# Designing a Minibinder for a Ricin B Lectin Domain-Containing Protein

The target is a Ricin B lectin domain-containing protein from Mycenaceae; the sequence shown may be one domain of it.

Target sequence: MTLSFISIFLASAFLNSQVNAQQPPLAGQTVQFRTGLSDGEWPTGGCLSASSNADGAAVVIEMCSAPTAANSWVVPNGNNADGPLQIFGDKCLDVTDGVDADGTKLQIWTCASGNTNQLWEPEFGSVGNIVWVGMNKCVDLTDGNTANGNQLQVWDCDTSNPNQIWGVSIVD

Starting minibinder sequence: MSSEELIELYKEHVKAKNEGNKGLAKEIMDKILDEIEKLSEEEQDELLEKLFEGGLKIFYLIVMSFIAKLRRKKLEEQ

Predicted complex (target, then binder):
């Protein structure tokens, strides 16, 4: 082993922070979703965020920082279960017009029971995908671009696509 | 398969992807992931450490995400 004890400790702690640090969400928890492509270490990097509290507001990448109302999502049904992803108390992650096509942009919209445009399955271990139920499309970081304001999209789920890898930080 | 062999396969994947050969790129990645699934958890952790220390950020993310899905699936089957 060429690693020192300090290097081994830092590597293991960092790997746990990236693979197991953020436990999958339990039902009803509030979380941040951090892109796996973020530069720098926690707490910086890019988080799934709403651009404003309004129907049709773009869902964009923004610096995570401390939790805010705009980057904190309630996961009512938890990991590996179909459900909405809620923000601002009454808005949900929403596929614009429900268009099942690669590149369809993500927005928020008033939560509506039975609205399949708002039906997501979080599929997390330490990291994971956010799957649009029934469509085999995943929340995707457009062009892999971590710059603030870049609007997110859905794209066919692909195991090798790092734009679809997210980490979860529990907000409480 | 050794970590070094997996890294070489990843370089071939990137080359195929850069050349626009999507079919070959997919075939190589499928092979990489299949070989990683055959590794013990200890060997998988060693691979992740090597990728992290080597600065192979994209490959590290892909491998970390795949391993996380594998381990989640096992936990749910218990």

Every structure and every effect described here is computed rather than measured, and no experiment has confirmed any of them.

## Step 1: L61I + A68I

Both changes fall on helix 4 of the binder, and the starting design is the reference. Leu61 packs against Gly36, Leu37 and Ile165 of the target. Ala68, further along the helix, only grazes the target's Gly125, Ser126 and Val127. Each becomes isoleucine, which reshapes the side chain at 61 and enlarges the one at 68.

The double variant is expected to be a much weaker binder, so the reference stays as it is. The model settles on no trustworthy arrangement for either new side chain, so there are no new contacts to explain the drop, and the pair cannot be separated here.

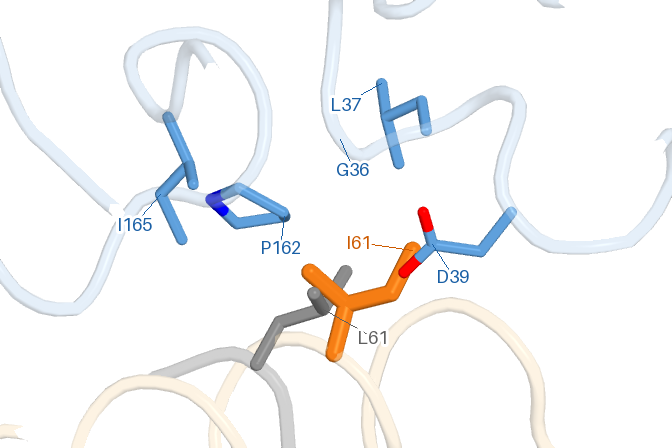
Binder change L61I, with the old side chain in gray, the new one in orange and target residues Gly36, Leu37, Asp39, Pro162 and Ile165 in blue. In every panel, a dashed line is a polar contact in that particular model; the text counts only contacts that most of the models share.

## Step 2: A68S

This step changes position 68 alone. Alanine, with its light touch on the target's Gly125, Ser126 and Val127, gives way to serine, which is nearly as small but carries a hydroxyl group.

Predicted affinity rises sharply, and A68S is carried into the new reference. Ser68 now packs on the target's Gly125 and Ser126, and its side chain hydrogen-bonds to the backbone of Ser126. The modelled pose also shifts: binder Arg72 gives up its hydrogen bond to target Asn80 and packs on Pro24 instead. A likely reason for the gain is that a small polar side chain can satisfy a polar backbone group without needing much room.

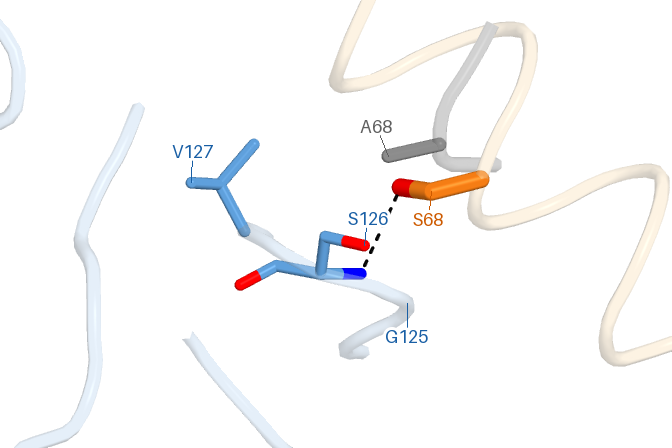
Binder change A68S beside target residues Gly125, Ser126 and Val127.

## Step 3: I62H + S65T + R72H

Three helix 4 positions change together. In the reference, Ile62 packs on the target's Ser160, Ser65 on Ile165, and Arg72 on Pro24. Histidine replaces the first and last of these, and threonine adds a methyl group at 65.

The triple variant falls far behind in the prediction, and the reference is unchanged. None of the three new side chains is placed with confidence. One possible factor is that histidine is shorter than arginine and usually carries less positive charge, but the step does not show which change matters most.

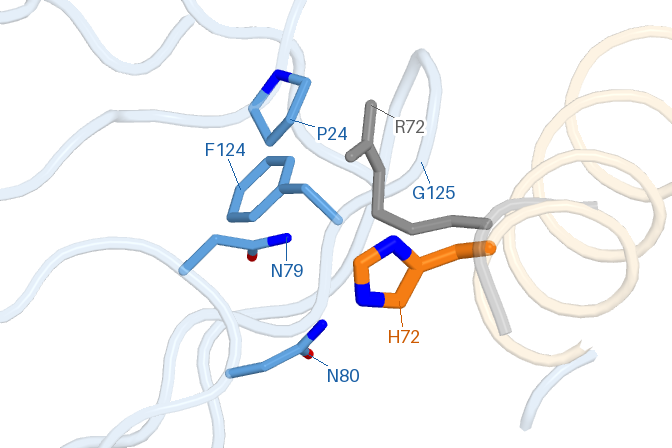
Binder change R72H, laid onto the reference pose, near target residues Pro24, Asn79, Asn80, Phe124 and Gly125.

## Step 4: S68L

Position 68 is again changed alone. Ser68 packs on the target's Gly125 and Ser126 and hydrogen-bonds to the backbone of Ser126. Leucine is larger and purely hydrophobic.

Predicted affinity is much lower with leucine, so Ser68 remains in the reference. Leu68 still packs on Gly125 and Ser126, but the hydrogen bond is gone, as leucine has no polar group to make it. The pose shifts too. Binder Lys57 and Lys69 pick up polar contacts with target Ser38 and Glu123, while Arg72 leaves Pro24 and Glu76 loses its hydrogen bond to Asn80. The new contacts evidently do not make up for the loss in the model.

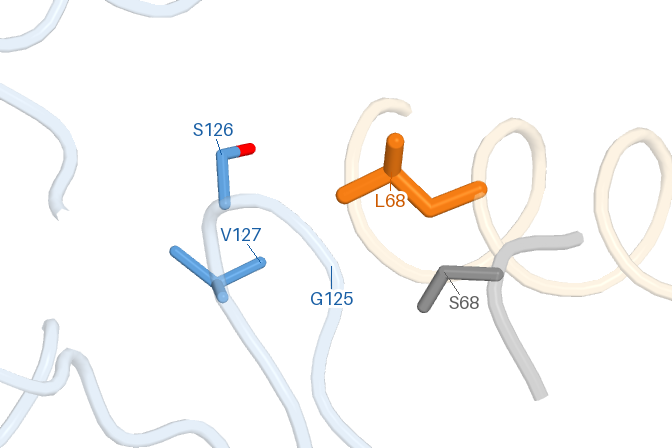
Binder change S68L beside target residues Gly125, Ser126 and Val127.

## Step 5: H13M + I58L + S65H

This set spans two helices. His13, on helix 1, lies at the edge of contact with the target's Ser160. On helix 4, Ile58 packs on Pro162 and Ser65 on Ile165. The new residues are methionine, leucine and histidine respectively.

The outcome is a large predicted loss, and nothing is carried forward. Again the model gives no dependable placement for the new side chains. I58L is a mild swap between hydrophobic residues of equal size, whereas S65H puts a much bulkier group at 65; that bulk may contribute, though the three effects cannot be told apart.

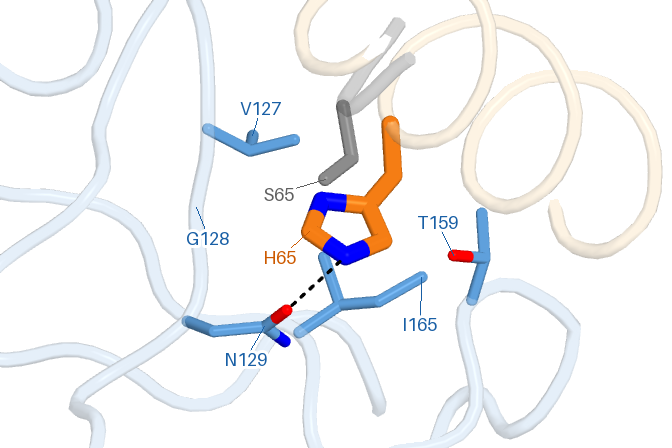
Binder change S65H near target residues Val127, Gly128, Asn129, Thr159 and Ile165.

## Step 6: M29I + L33F + E77A

Two of these changes sit on helix 2, where Met29 packs on the target's Ser160 and Leu33 just reaches Thr159. The third is near the end of helix 4, where Glu77 has no steady contact with the target. The replacements are isoleucine, phenylalanine and alanine.

This variant comes out ahead in the prediction, and all three changes enter the reference. Ile29 keeps the packing on Ser160, Phe33 now packs firmly on Thr159, and Ala77 is as free of contact as Glu77 was. Binder Lys17 also gains hydrogen bonds to Ser160, through both its side chain and its backbone. The larger aromatic ring at 33 may account for the better contact there, but the gain belongs to the set.

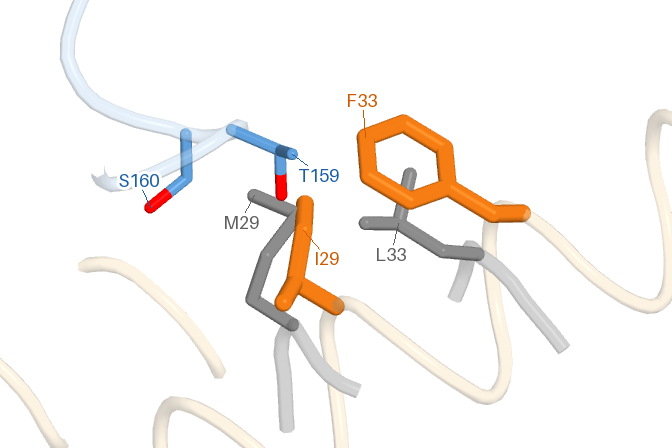
Binder changes M29I and L33F near target residues Thr159 and Ser160.

## Step 7: E53K

Glu53, on helix 3, makes no steady contact with the target. Lysine reverses its charge.

Predicted affinity is essentially unchanged, and the reference keeps Glu53. Lys53 finds no steady contact either, which fits a position where even a charge reversal goes largely unnoticed by the target.

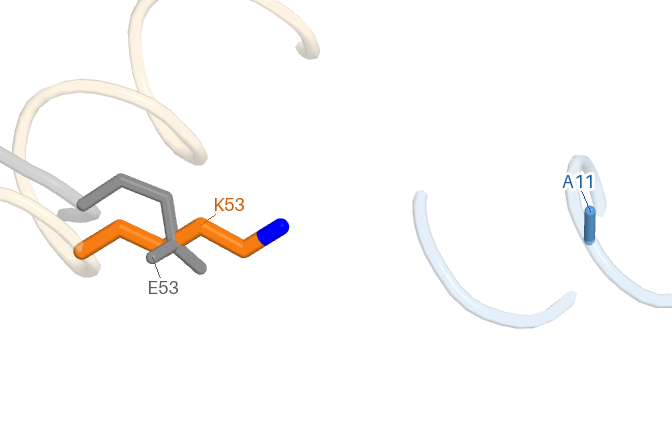
Binder change E53K near target residue Ala11.

## Step 8: I58D + M64L

Both positions are on helix 4. Ile58 packs on the target's Pro162, and Met64 packs on Val127. Aspartate brings a negative charge to 58, while leucine keeps 64 hydrophobic.

The pair is expected to be a stronger binder, and both changes join the reference. Asp58 still packs on Pro162, and Leu64 reaches Val19 as well as Val127. Nearby, binder Glu49 now packs on target Ala11, and Leu61 trades its contacts with Pro162 and Ile165 for one with Leu37. The wider hydrophobic contact at 64 is a plausible source of the gain, though neither change is tested alone.

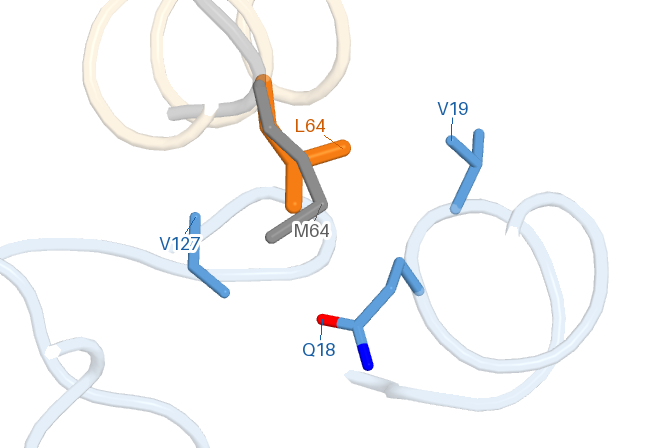
Binder change M64L near target residues Gln18, Val19 and Val127.

## Step 9: D58E

Asp58 packs on the target's Pro162. Glutamate keeps the negative charge and lengthens the side chain slightly.

The prediction barely moves, and Asp58 stays in the reference. Glu58 packs on Pro162 just as aspartate does. With the same charge and the same contact, the extra length seems to matter little.

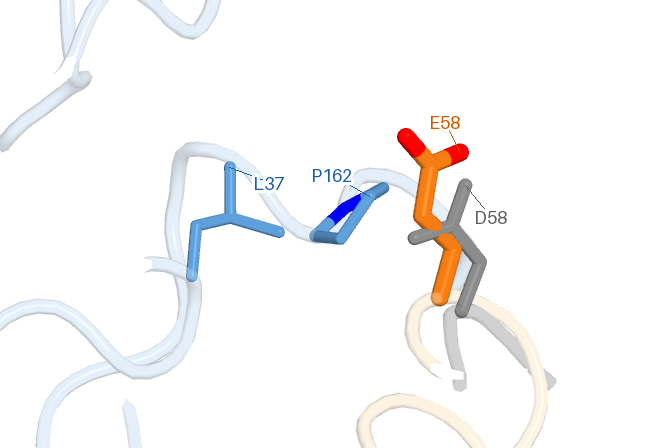
Binder change D58E near target residues Leu37 and Pro162.

## Step 10: F52E + L61G

Phe52, on helix 3, packs on the target's Phe14. Leu61, on helix 4, packs on Gly36 and Leu37. Glutamate puts a charge where the aromatic ring was, and glycine removes the side chain at 61 altogether.

Predicted affinity falls steeply, and the reference is kept. Neither new residue is confidently placed. Both changes take away hydrophobic surface that faced the target, which probably contributes, but the step cannot divide the loss between them.

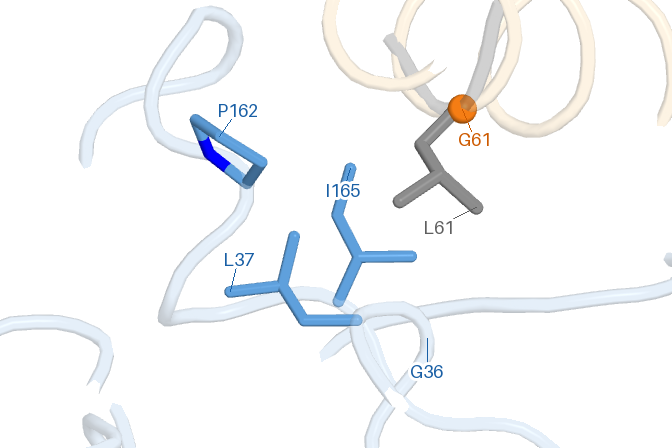
Binder change L61G, laid onto the reference pose, near target residues Gly36, Leu37, Pro162 and Ile165.

## Step 11: E53L + K57R

Glu53, on helix 3, now brushes the target's Ala11. Lys57, on helix 4, packs on Leu37 and hydrogen-bonds to that residue's backbone. Leucine replaces the glutamate, and arginine replaces the lysine with another long, positively charged side chain.

The variant performs on par with the reference in the prediction, so neither change is adopted. Leu53 loses even the faint touch on Ala11, while Arg57 reproduces both of lysine's contacts with Leu37. Keeping length and charge at 57 is probably enough to keep the interaction.

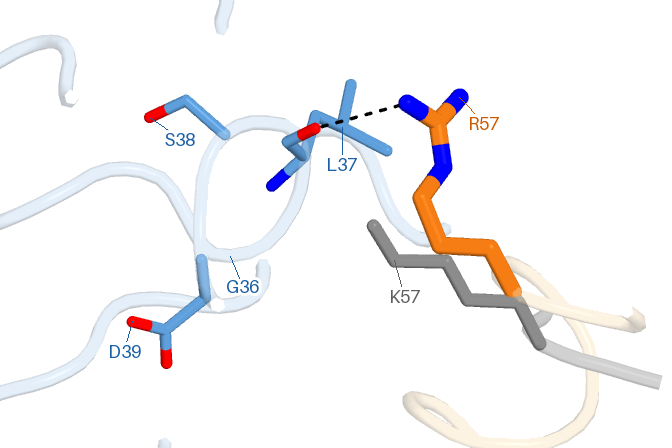
Binder change K57R near target residues Gly36, Leu37, Ser38 and Asp39.

## Step 12: K17S + K57M + S65Y

Lys17, on helix 1, forms a salt bridge with the target's Asp158 and hydrogen-bonds to Ser160. On helix 4, Lys57 holds Leu37 as before, and Ser65 lightly touches Val127, Gly128 and Ile165. Serine, methionine and tyrosine take their places.

This combination is expected to be a far weaker binder, and the reference does not change. Ser17 has no steady contact, and Met57 is left with only a marginal touch on Asp39 and Gly40. Tyr65 makes broad contact, including a hydrogen bond to Asn129, but binder Lys69 loses its own bond to that residue. The removal of two positive charges probably hurts, since one of them was paired with Asp158, yet the contribution of each change stays open.

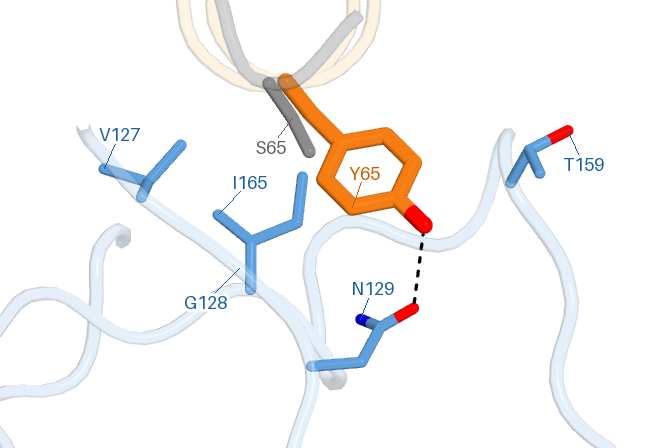
Binder change S65Y near target residues Val127, Gly128, Asn129, Thr159 and Ile165.

## Step 13: F33G + F52A + L64H

Three hydrophobic side chains change at once. Phe33, on helix 2, packs on the target's Thr159; Phe52, on helix 3, packs on Phe14; and Leu64, on helix 4, packs on Val19 and Val127. They become glycine, alanine and histidine.

The variant comes out behind in the prediction, by a clear but not extreme margin, and the reference stands. Gly33 and Ala52 have no steady contact, and His64 keeps Val127 but loses Val19. Less hydrophobic surface against the target is the likely theme, shared among the three.

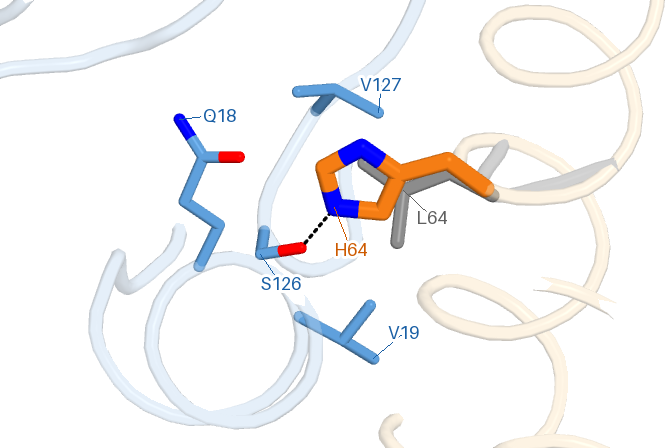
Binder change L64H near target residues Gln18, Val19, Ser126 and Val127.

## Step 14: E76I

Glu76, near the end of helix 4, only skims the target's Asn80. Isoleucine removes its charge and polarity.

Predicted affinity holds steady, and Glu76 is retained. Ile76 makes no steady contact, so little is lost because little was there.

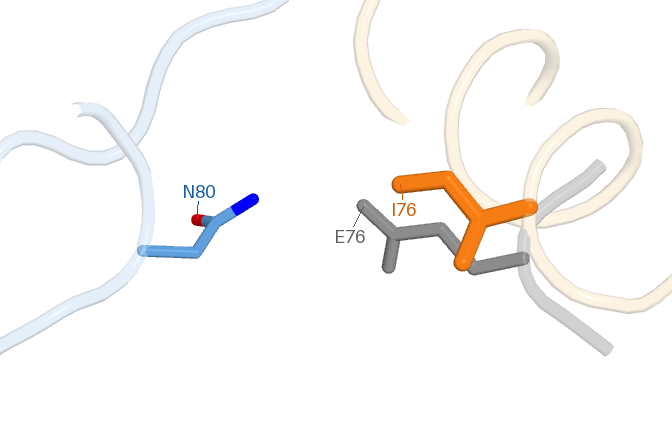
Binder change E76I near target residue Asn80.

## Step 15: L61Y + S65L

Both changes are on helix 4. Leu61 packs on the target's Gly36 and Leu37, and Ser65 lightly touches Val127, Gly128 and Ile165. Tyrosine and leucine are both larger than the residues they replace.

Predicted affinity is far lower, so the reference is retained. Tyr61 packs on Gly36 and Ile165 but no longer on Leu37, while Leu65 packs broadly around Val127, Asn129 and Ile165. The pose shifts, and on helix 1 His13 loses its hydrogen bond to Ser160 and Lys17 its salt bridge with Asp158. The added bulk may push the binder away from these polar contacts, though which residue is responsible is unclear.

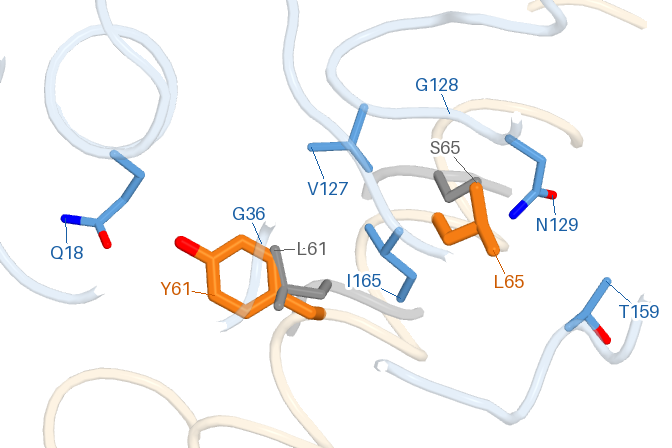
Binder changes S65L and L61Y near target residues Gln18, Gly36, Val127, Gly128, Asn129, Thr159 and Ile165.

## Step 16: F52W + L61V

Phe52 packs on the target's Phe14, and Leu61 on Gly36 and Leu37. Tryptophan keeps an aromatic group at 52, and valine leaves a smaller hydrophobic one at 61.

The model sees no real difference from the reference, which is left alone. Trp52 still packs on Phe14. Val61 keeps Gly36 and exchanges Leu37 for Pro162 and Ile165, while binder Lys57 loses its contacts with Leu37. Preserved hydrophobic character at both positions may explain why the pair is tolerated.

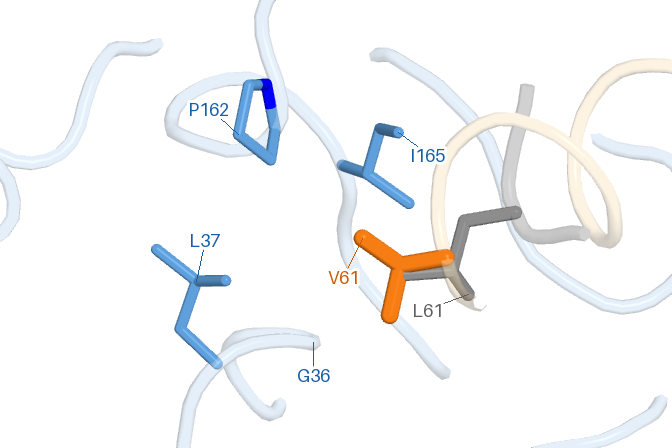
Binder change L61V near target residues Gly36, Leu37, Pro162 and Ile165.

## Step 17: F33T + Y60V

Phe33, on helix 2, packs on the target's Thr159, and Tyr60, on helix 4, packs on Phe14. Threonine and valine are smaller, and neither is aromatic.

The pair is expected to be a weaker binder, and both aromatic residues stay. Neither Thr33 nor Val60 keeps a steady contact with the target. Loss of the two rings is a reasonable explanation, without showing which counts for more.

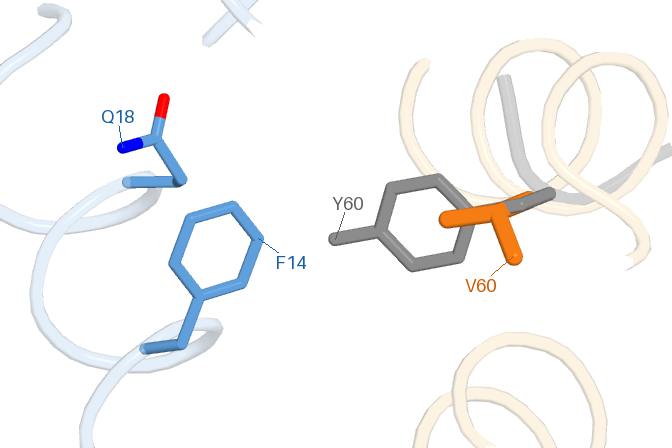
Binder change Y60V near target residues Phe14 and Gln18.

## Step 18: H13R + E49W + L61H

His13, on helix 1, hydrogen-bonds to the target's Ser160; Glu49, on helix 3, packs on Ala11; and Leu61, on helix 4, packs on Gly36 and Leu37. Arginine, tryptophan and histidine replace them.

The prediction drops by a large margin, and the reference is not replaced. Arg13 gains a salt bridge with Asp158 and keeps its bond to Ser160, but neighboring Lys17 loses its hydrogen bonds to Ser160. Trp49 moves to Phe14, and His61 contacts Gly36 and Trp42. Two positive side chains competing for the same small patch may be part of the problem, but the contacts do not settle it.

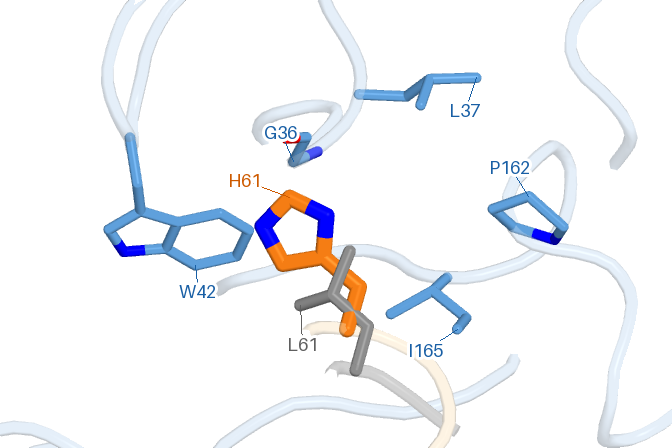
Binder change L61H near target residues Gly36, Leu37, Trp42, Pro162 and Ile165.

## The best design

The overall best is the reference set at step 8, which combines A68S, M29I, L33F, E77A, I58D and M64L. Its predicted affinity is far higher than that of the starting design.

Final minibinder sequence: MSSEELIELYKEHVKAKNEGNKGLAKEIIDKIFDEIEKLSEEEQDELLEKLFEGGLKDFYLIVLSFISKLRRKKLEAQ

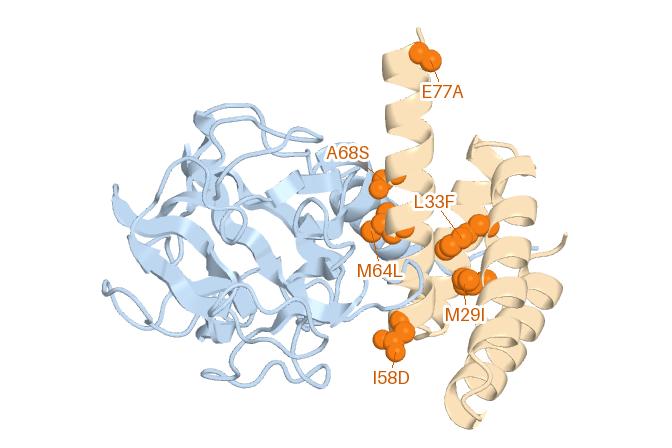
The whole final complex, with the target in pale blue, the binder in pale orange and the side chains that differ from the start as orange spheres.

## What this target wants from a binder

The clearest lesson is at binder position 68, facing the target's Gly125 and Ser126. The predictions favor a small polar side chain there: serine beats both alanine and leucine in single changes.

Along helix 4, they favor a compact hydrophobic residue at 61, against Gly36 and Leu37. Leucine serves well and valine is tolerated, whereas isoleucine, glycine, tyrosine and histidine appear only in combinations that lose. Leucine at 64 suits the patch formed by Val19 and Val127. Position 57 calls for a long, positively charged side chain, lysine or arginine, beside Leu37. At 58, aspartate and glutamate are equally acceptable against Pro162. Serine is the safer choice at 65, since every larger residue tried there belongs to a losing set.

Aromatic residues are favored at 52 and 60, near the target's Phe14, and at 33, near Thr159. On helix 1, His13 and Lys17 meet Ser160, and Lys17 also pairs with the negative charge of Asp158; the sets that alter either one lose, though never through a single isolated change.

Positions 53 and 76 barely meet the target and tolerate change, so they offer little to gain at the interface. What the predictions advise against is bulk at 68, and, with less certainty, bulk at 65, loss of the aromatic contacts, and loss of the positive charge facing Asp158.